Minibinder variants against a Bacillus phage portal protein

The target is a phage portal protein from Bacillus, or possibly one domain of it.

Target sequence: MQVYKYDENYIYEFPVVLEDDSPLPDHCTTIPPSDGLYIPKFNTKTKKWVESASEEYIDSLKPLDPEPSETEKLKKVVSDVIYQLMMEGVL

Starting minibinder: SAAQIISLYPQINEIFDNALREPRRLARRARRAYDEGKHGKYIRLREENRAVDQSARNQVLPLLAQILAVAAEIKANQ

Here is the predicted structure of the unmutated complex.
Amino acid sequence: MQVYKYDENYIYEFPVVLEDDSPLPDHCTTIPPSDGLYIPKFNTKTKKWVESASEEYIDSLKPLDPEPSETEKLKKVVSDVIYQLMMEGVL
Amino acid sequence: SAAQIISLYPQINEIFDNALREPRRLARRARRAYDEGKHGKYIRLREENRAVDQSARNQVLPLLAQILAVAAEIKANQ
Repeated sequence: MQVYKYDENYIYEFPVVLEDDSPLPDHCTTIPPSDGLYIPKFNTKTKKWVESASEEYIDSLKPLDPEPSETEKLKKVVSDVIYQLMMEGVL
Repeated sequence: SAAQIISLYPQINEIFDNALREPRRLARRARRAYDEGKHGKYIRLREENRAVDQSARNQVLPLLAQILAVAAEIKANQ
């Protein structure tokens, strides 16, 4: 069976696969965190996962359009250098 | 020489594209997770992609440095 481990602050960490009929370990629940939560926090009284991410954190994660990776930027630098060599008549 | 670098460009490009294979795959998977509202998966894939891109960057930096050095020598001799 699969259970869901949370830390000492009740923040979701990772799933754990247990033998069937295993006792539930401390800081684990059988209730899966909702896919829509950014930072799931488990409430042991209500038995529910809630969002604990700040609006600032959520806003910082929104994809920027377009955003090349650092390595993509380096590839562009190489392409630009070679293009400049071709266009400046070094050829 | 400039002719040598230009003749090697397909090989240089292949080296970059090979290094970018995993960062590009993870970026596509991360964007798909975001569009599907799977925000926990998106965060994990985004974090994994940063580590994988850093590894790809380290892999290609020596080649970039060589290309820039050769280009600077060519410009200095013009």

All structures and binding outcomes here come from computed models of the complex, not from measurements.

Does D17S make the binder better or worse? Neither; predicted binding stays comparable. Binder D17, in the first helix, forms a salt bridge with target K75, whereas serine has no steady partner, so the charge pair appears dispensable. The starting design remains the parent sequence, the best so far, on which each candidate is built and against which it is judged.

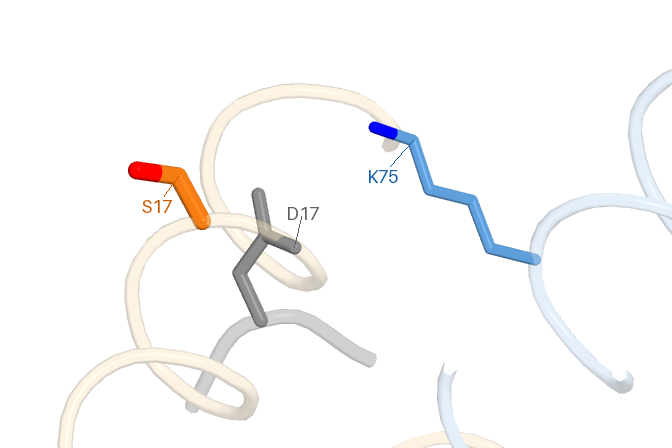
D17S is shown near target K75, with the old side chain in gray, the new one in orange and the target in blue. In every panel, a dashed line is a polar contact in that particular model; only those that persist from model to model count as bonds in the text.

What happens to binding in the A2G candidate? It is predicted to stay put. Binder A2, at the start of the first helix, rests against target V90. Glycine lacks the methyl group and gives up that contact at little apparent cost. The parent sequence is unchanged.

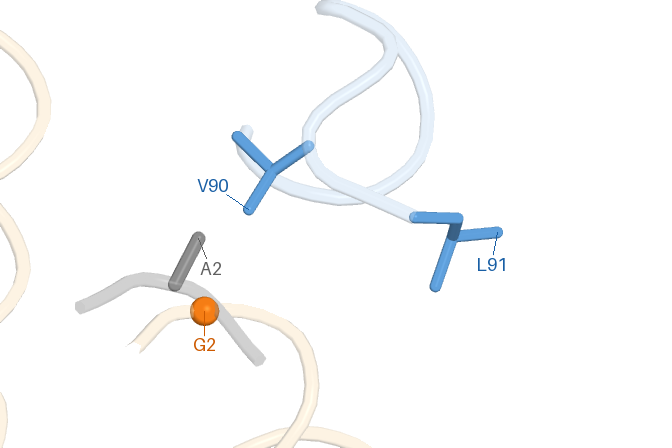
A2G is shown with target V90 and L91.

Is binding lost with R57K? No, it is preserved in the model. Binder R57, in the second helix, hydrogen-bonds to target T71 through its own backbone. Lysine keeps both the bond and the positive charge, which may explain the tie. The parent sequence keeps R57.

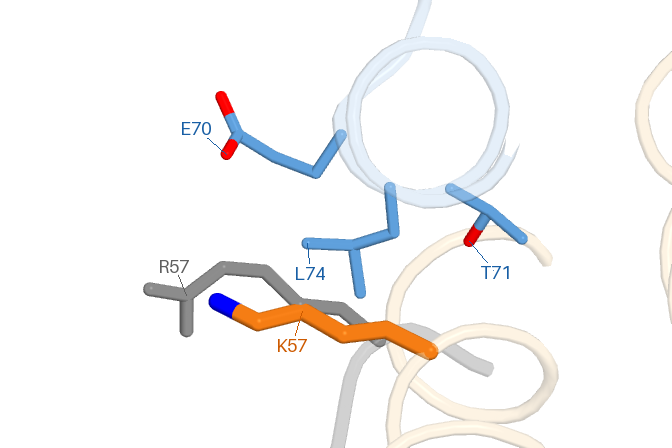
R57K is shown with target E70, T71 and L74.

Do A2G, V60M and I74L together impair binding? No; predicted binding is left intact. Binder V60, in the second helix, only grazes the target, while the longer methionine lies against target T71, L74 and K75. Farther along, binder position 74 trades target L85 for V90, and position 2 lets go of V90. Gains and losses may cancel, and the set is not carried forward.

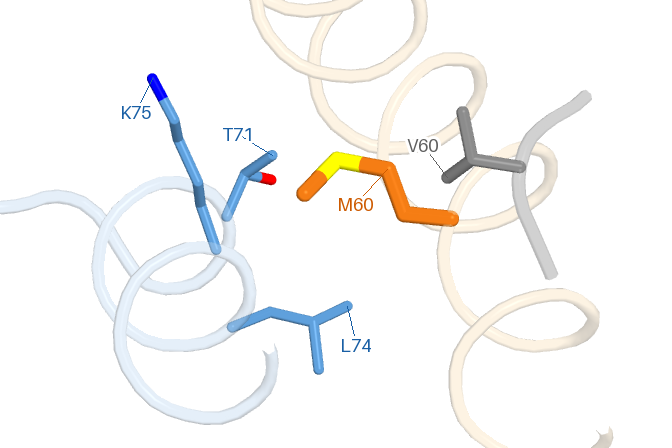
V60M is shown with target T71, L74 and K75.

Is L61Q good or bad for binding? Neither, according to the prediction. Binder L61, in the second helix, leans on target L74, which the polar glutamine hardly reaches. Binder R57 now meets that leucine and may compensate. The parent sequence stays as it is.

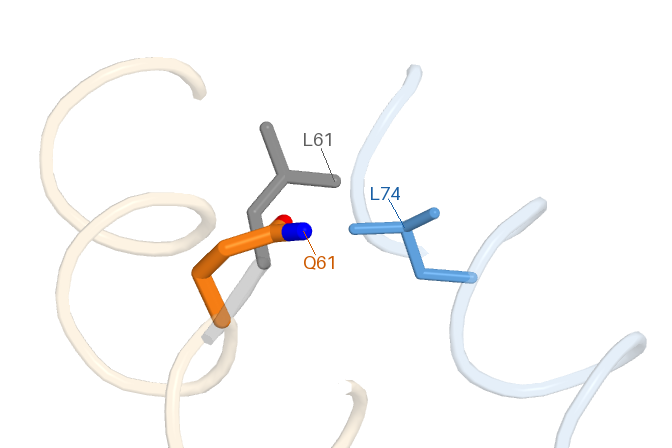
L61Q is shown with target L74.

Does I6V give a better or a worse binder? Neither; the two are computed to be comparable. Both isoleucine and the shorter valine touch target M86 from the first helix, so either branched hydrophobic side chain seems to serve. The parent sequence keeps I6.

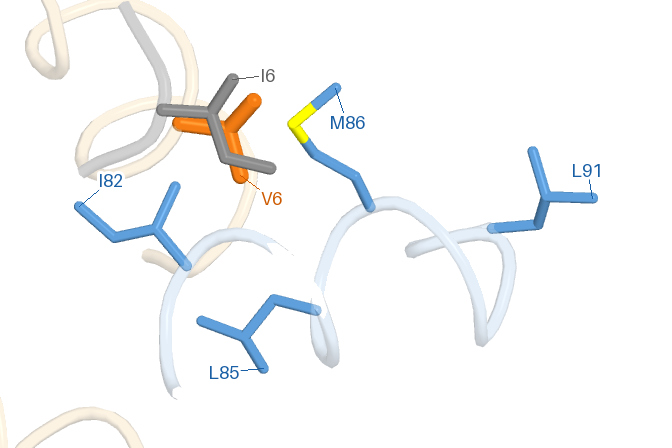
I6V is shown with target I82, L85, M86 and L91.

What happens to binding with G40R? It is predicted to rise greatly. Binder G40, near the start of the second helix, merely brushes target D35 and L37. Arginine lies against target Y12, P33, Y38 and P40 and hydrogen-bonds to the backbone of target S34 and L37.

This largely looped region plausibly suits arginine, whose long stem can cover rings while its tip donates hydrogen bonds to backbone carbonyls. That seems to outweigh the contacts that binder H39 and I43 lose with target Y38. This candidate becomes the parent sequence.

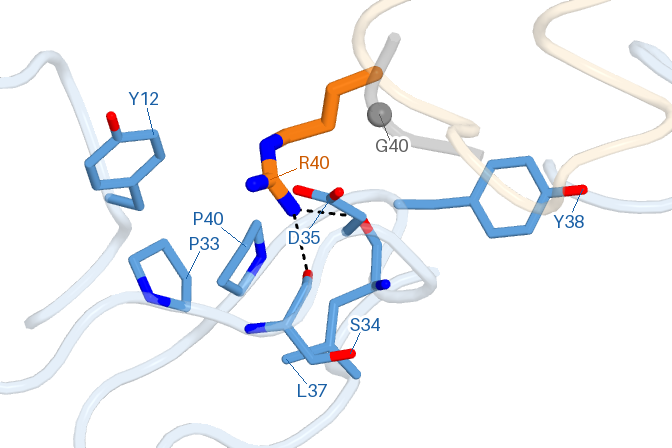
G40R is shown with target Y12, P33, S34, L37, Y38 and P40.

Is binding lost with K75N? Yes, predicted binding declines. Binder K75, near the end of the second helix, skims target Q84 and E88. Asparagine makes no lasting contact, and binder Q78 loses its hydrogen bond to target E88. A short, neutral side chain may hold this end less well beside the glutamate. The replacement is dropped.

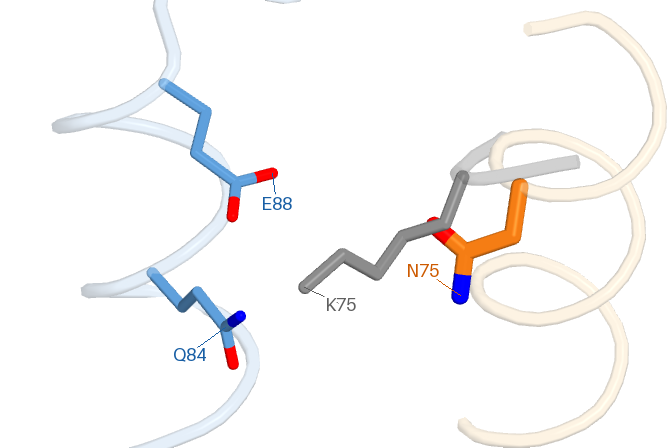
K75N is shown with target Q84 and E88.

Does I12W impair binding? Yes, it is impaired in the model. Binder I12, in the first helix, lightly touches target V78, but tryptophan finds no steady partner despite its size. Binder I6 and N13 lose their contacts with target M86 and K75, respectively, while others form near the binder's ends. The bulky ring may shift how the helices sit. The parent sequence keeps I12.

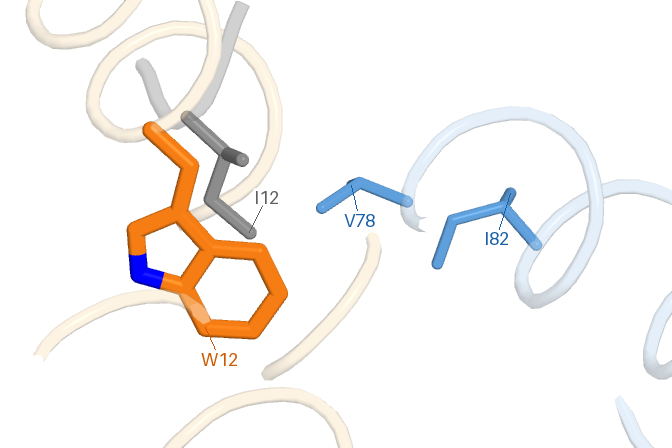
I12W is shown with target V78 and I82.

Are I43R, I74M and K75H together good or bad for binding? Bad, by a large predicted margin. In the second helix, binder R43 keeps isoleucine's contact with target L61, reaches target I39 and hydrogen-bonds to target Y57. Binder M74 still touches target L85, and both it and binder H75 engage target E88.

However, binder R40 loses its hold on target L37 and Y38, though it gains a salt bridge with target D35. A second arginine so close may disturb it, but no single replacement can be blamed. The set is dropped.

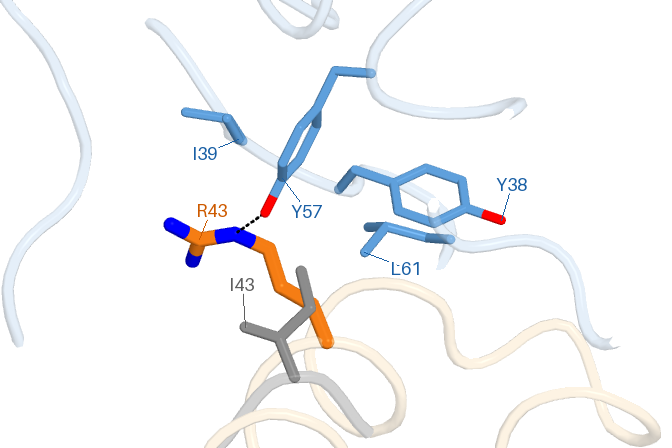
I43R is shown with target Y38, I39, Y57 and L61.

Do R31K, R40A and R50K make a better or a worse binder? A far worse one, the prediction says. Binder position 31, in the first helix, loses target P63, while position 50 has no steady contact either way. Binder A40 touches target P40 and bonds backbone to backbone with target L37, but lacks arginine's reach to target Y12, P33, S34 and Y38. Given the effect of G40R alone, that loss is a likely contributor, although this candidate does not isolate it. The parent sequence stands.

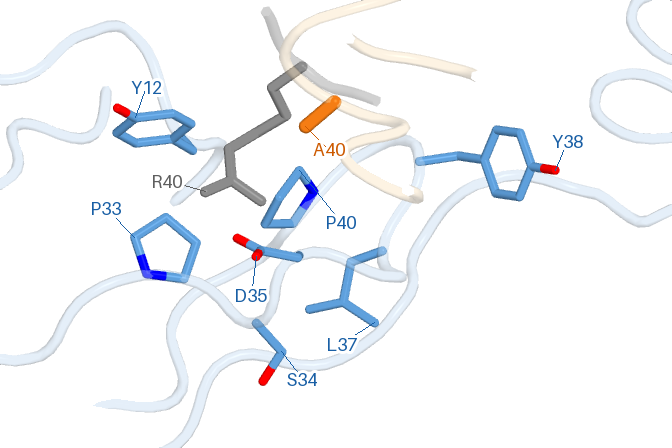
R40A is shown with target Y12, P33, S34, L37, Y38 and P40.

What happens to binding in the Y34Q candidate? It is expected to stay about level. Binder Y34, late in the first helix, lies against target K62 and P63, and glutamine retains only P63. Binder Y42 also parts from target L61, while binder H39 exchanges a hydrogen bond to target G36 for one to target Y38. The ring at position 34 seems optional, but the parent sequence keeps it.

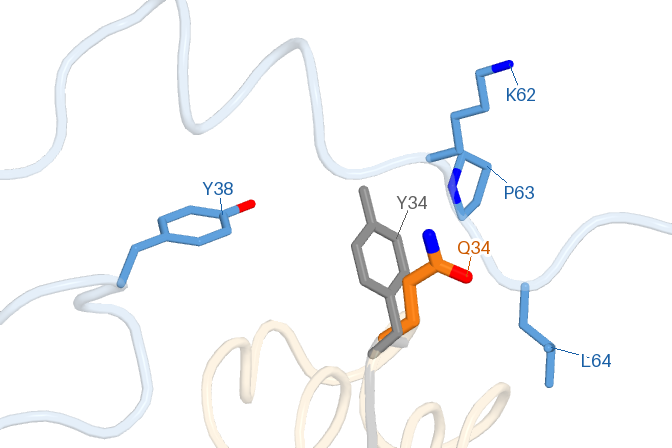
Y34Q is shown with target Y38, K62, P63 and L64.

Is binding lost with R57V? No, the model shows a gain. The backbone hydrogen bond from binder R57 to target T71 gives way to valine nestling against target E70 and L74. Since lysine made little difference here, a compact hydrophobic group may fit the start of this target helix better than a long, charged one. R57V joins G40R in the parent sequence.

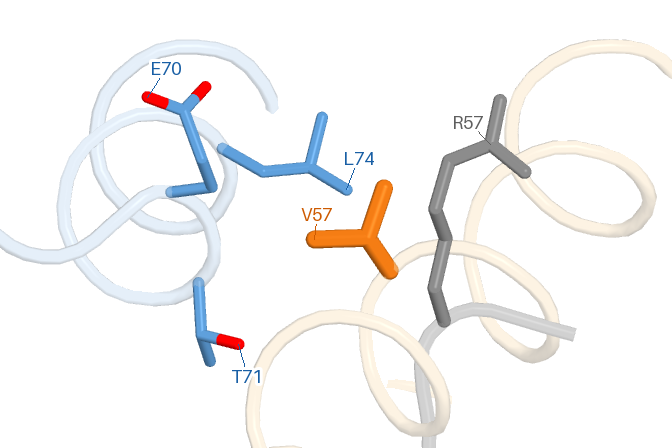
R57V is shown with target E70, T71 and L74.

Does R50E impair binding? No; computed binding holds. Neither arginine nor glutamate at this second-helix position makes steady contact with the target, which probably explains why reversing the charge matters so little. The replacement is not carried forward.

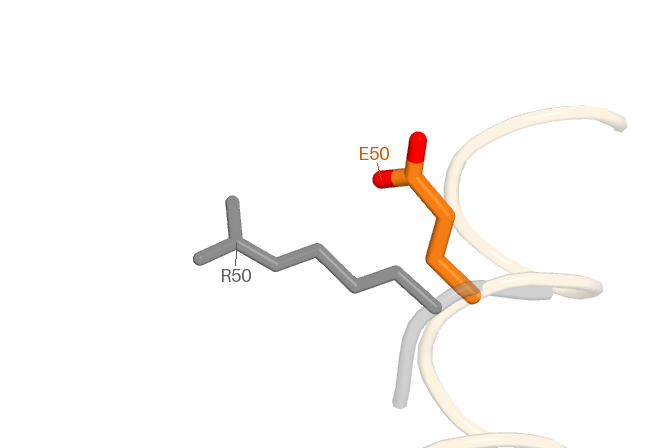
R50E is shown with no target residue close enough to draw.

Are A2K, P23M and H39F good or bad for binding? Good, as modelled. Binder K2 settles against target L91, which alanine only grazed. Binder M23 brushes target S69 and T71, where proline had no steady contact, and removing a proline may also steady the first helix.

At the start of the second helix, binder F39 loses histidine's hydrogen bond to target G36, but keeps the backbone bond with target D35 and still lies against target G36 and Y38. A nonpolar ring may suit that spot, though the credit cannot be divided. All three replacements enter the parent sequence.

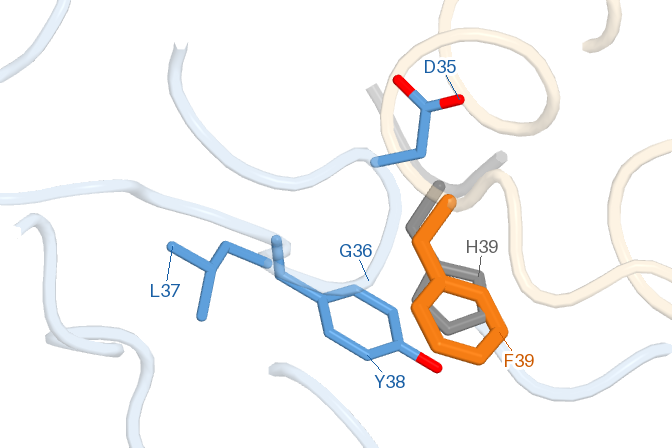
H39F is shown with target D35, G36, L37 and Y38.

Does Y42A leave the binder better or worse? Far worse, by prediction. Binder Y42, in the second helix, covers target L61 and P63 and hydrogen-bonds to the backbone of that leucine. Alanine does none of this. Because the Y34Q candidate tolerated losing the contacts between binder Y42 and target L61, those alone may not explain the drop, and the ring may also support the binder's own fold. The parent sequence keeps Y42.

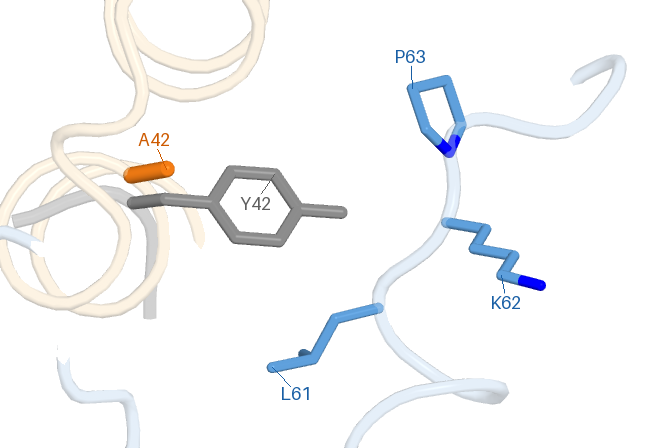
Y42A is shown with target L61, K62 and P63.

The best design overall carries A2K, P23M, H39F, G40R and R57V. It is predicted to bind far better than the start, and its interface is modelled with confidence.

Final sequence: SKAQIISLYPQINEIFDNALREMRRLARRARRAYDEGKFRKYIRLREENRAVDQSAVNQVLPLLAQILAVAAEIKANQ

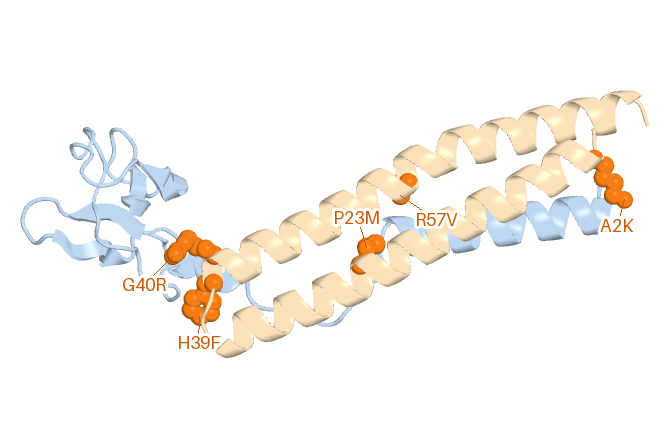
The final complex is shown with the target in pale blue, the binder in pale orange and the side chains that differ from the start as orange spheres.

Against this target, the predictions most clearly favor arginine at binder position 40, reaching the backbone of the target loop from P33 to L37, and tyrosine at position 42, beside target L61 and P63. Along the target helix from E70 to L85, they favor a mostly hydrophobic binder face, with a compact valine at 57. Binder F16, L20 and L64 also line this face, and binder D53 hydrogen-bonds to target E70 and T71, though these positions were not varied. Lysine is preferred to asparagine at binder position 75, near target E88, while binder K2, M23 and F39 are supported only as a group.

The replacements tried singly at binder positions 6, 17, 34, 50 and 61 make little predicted difference. The models argue against shrinking binder residue 40 or 42, placing tryptophan at 12, and combining I43R, I74M and K75H, whose added contacts come with much weaker predicted binding.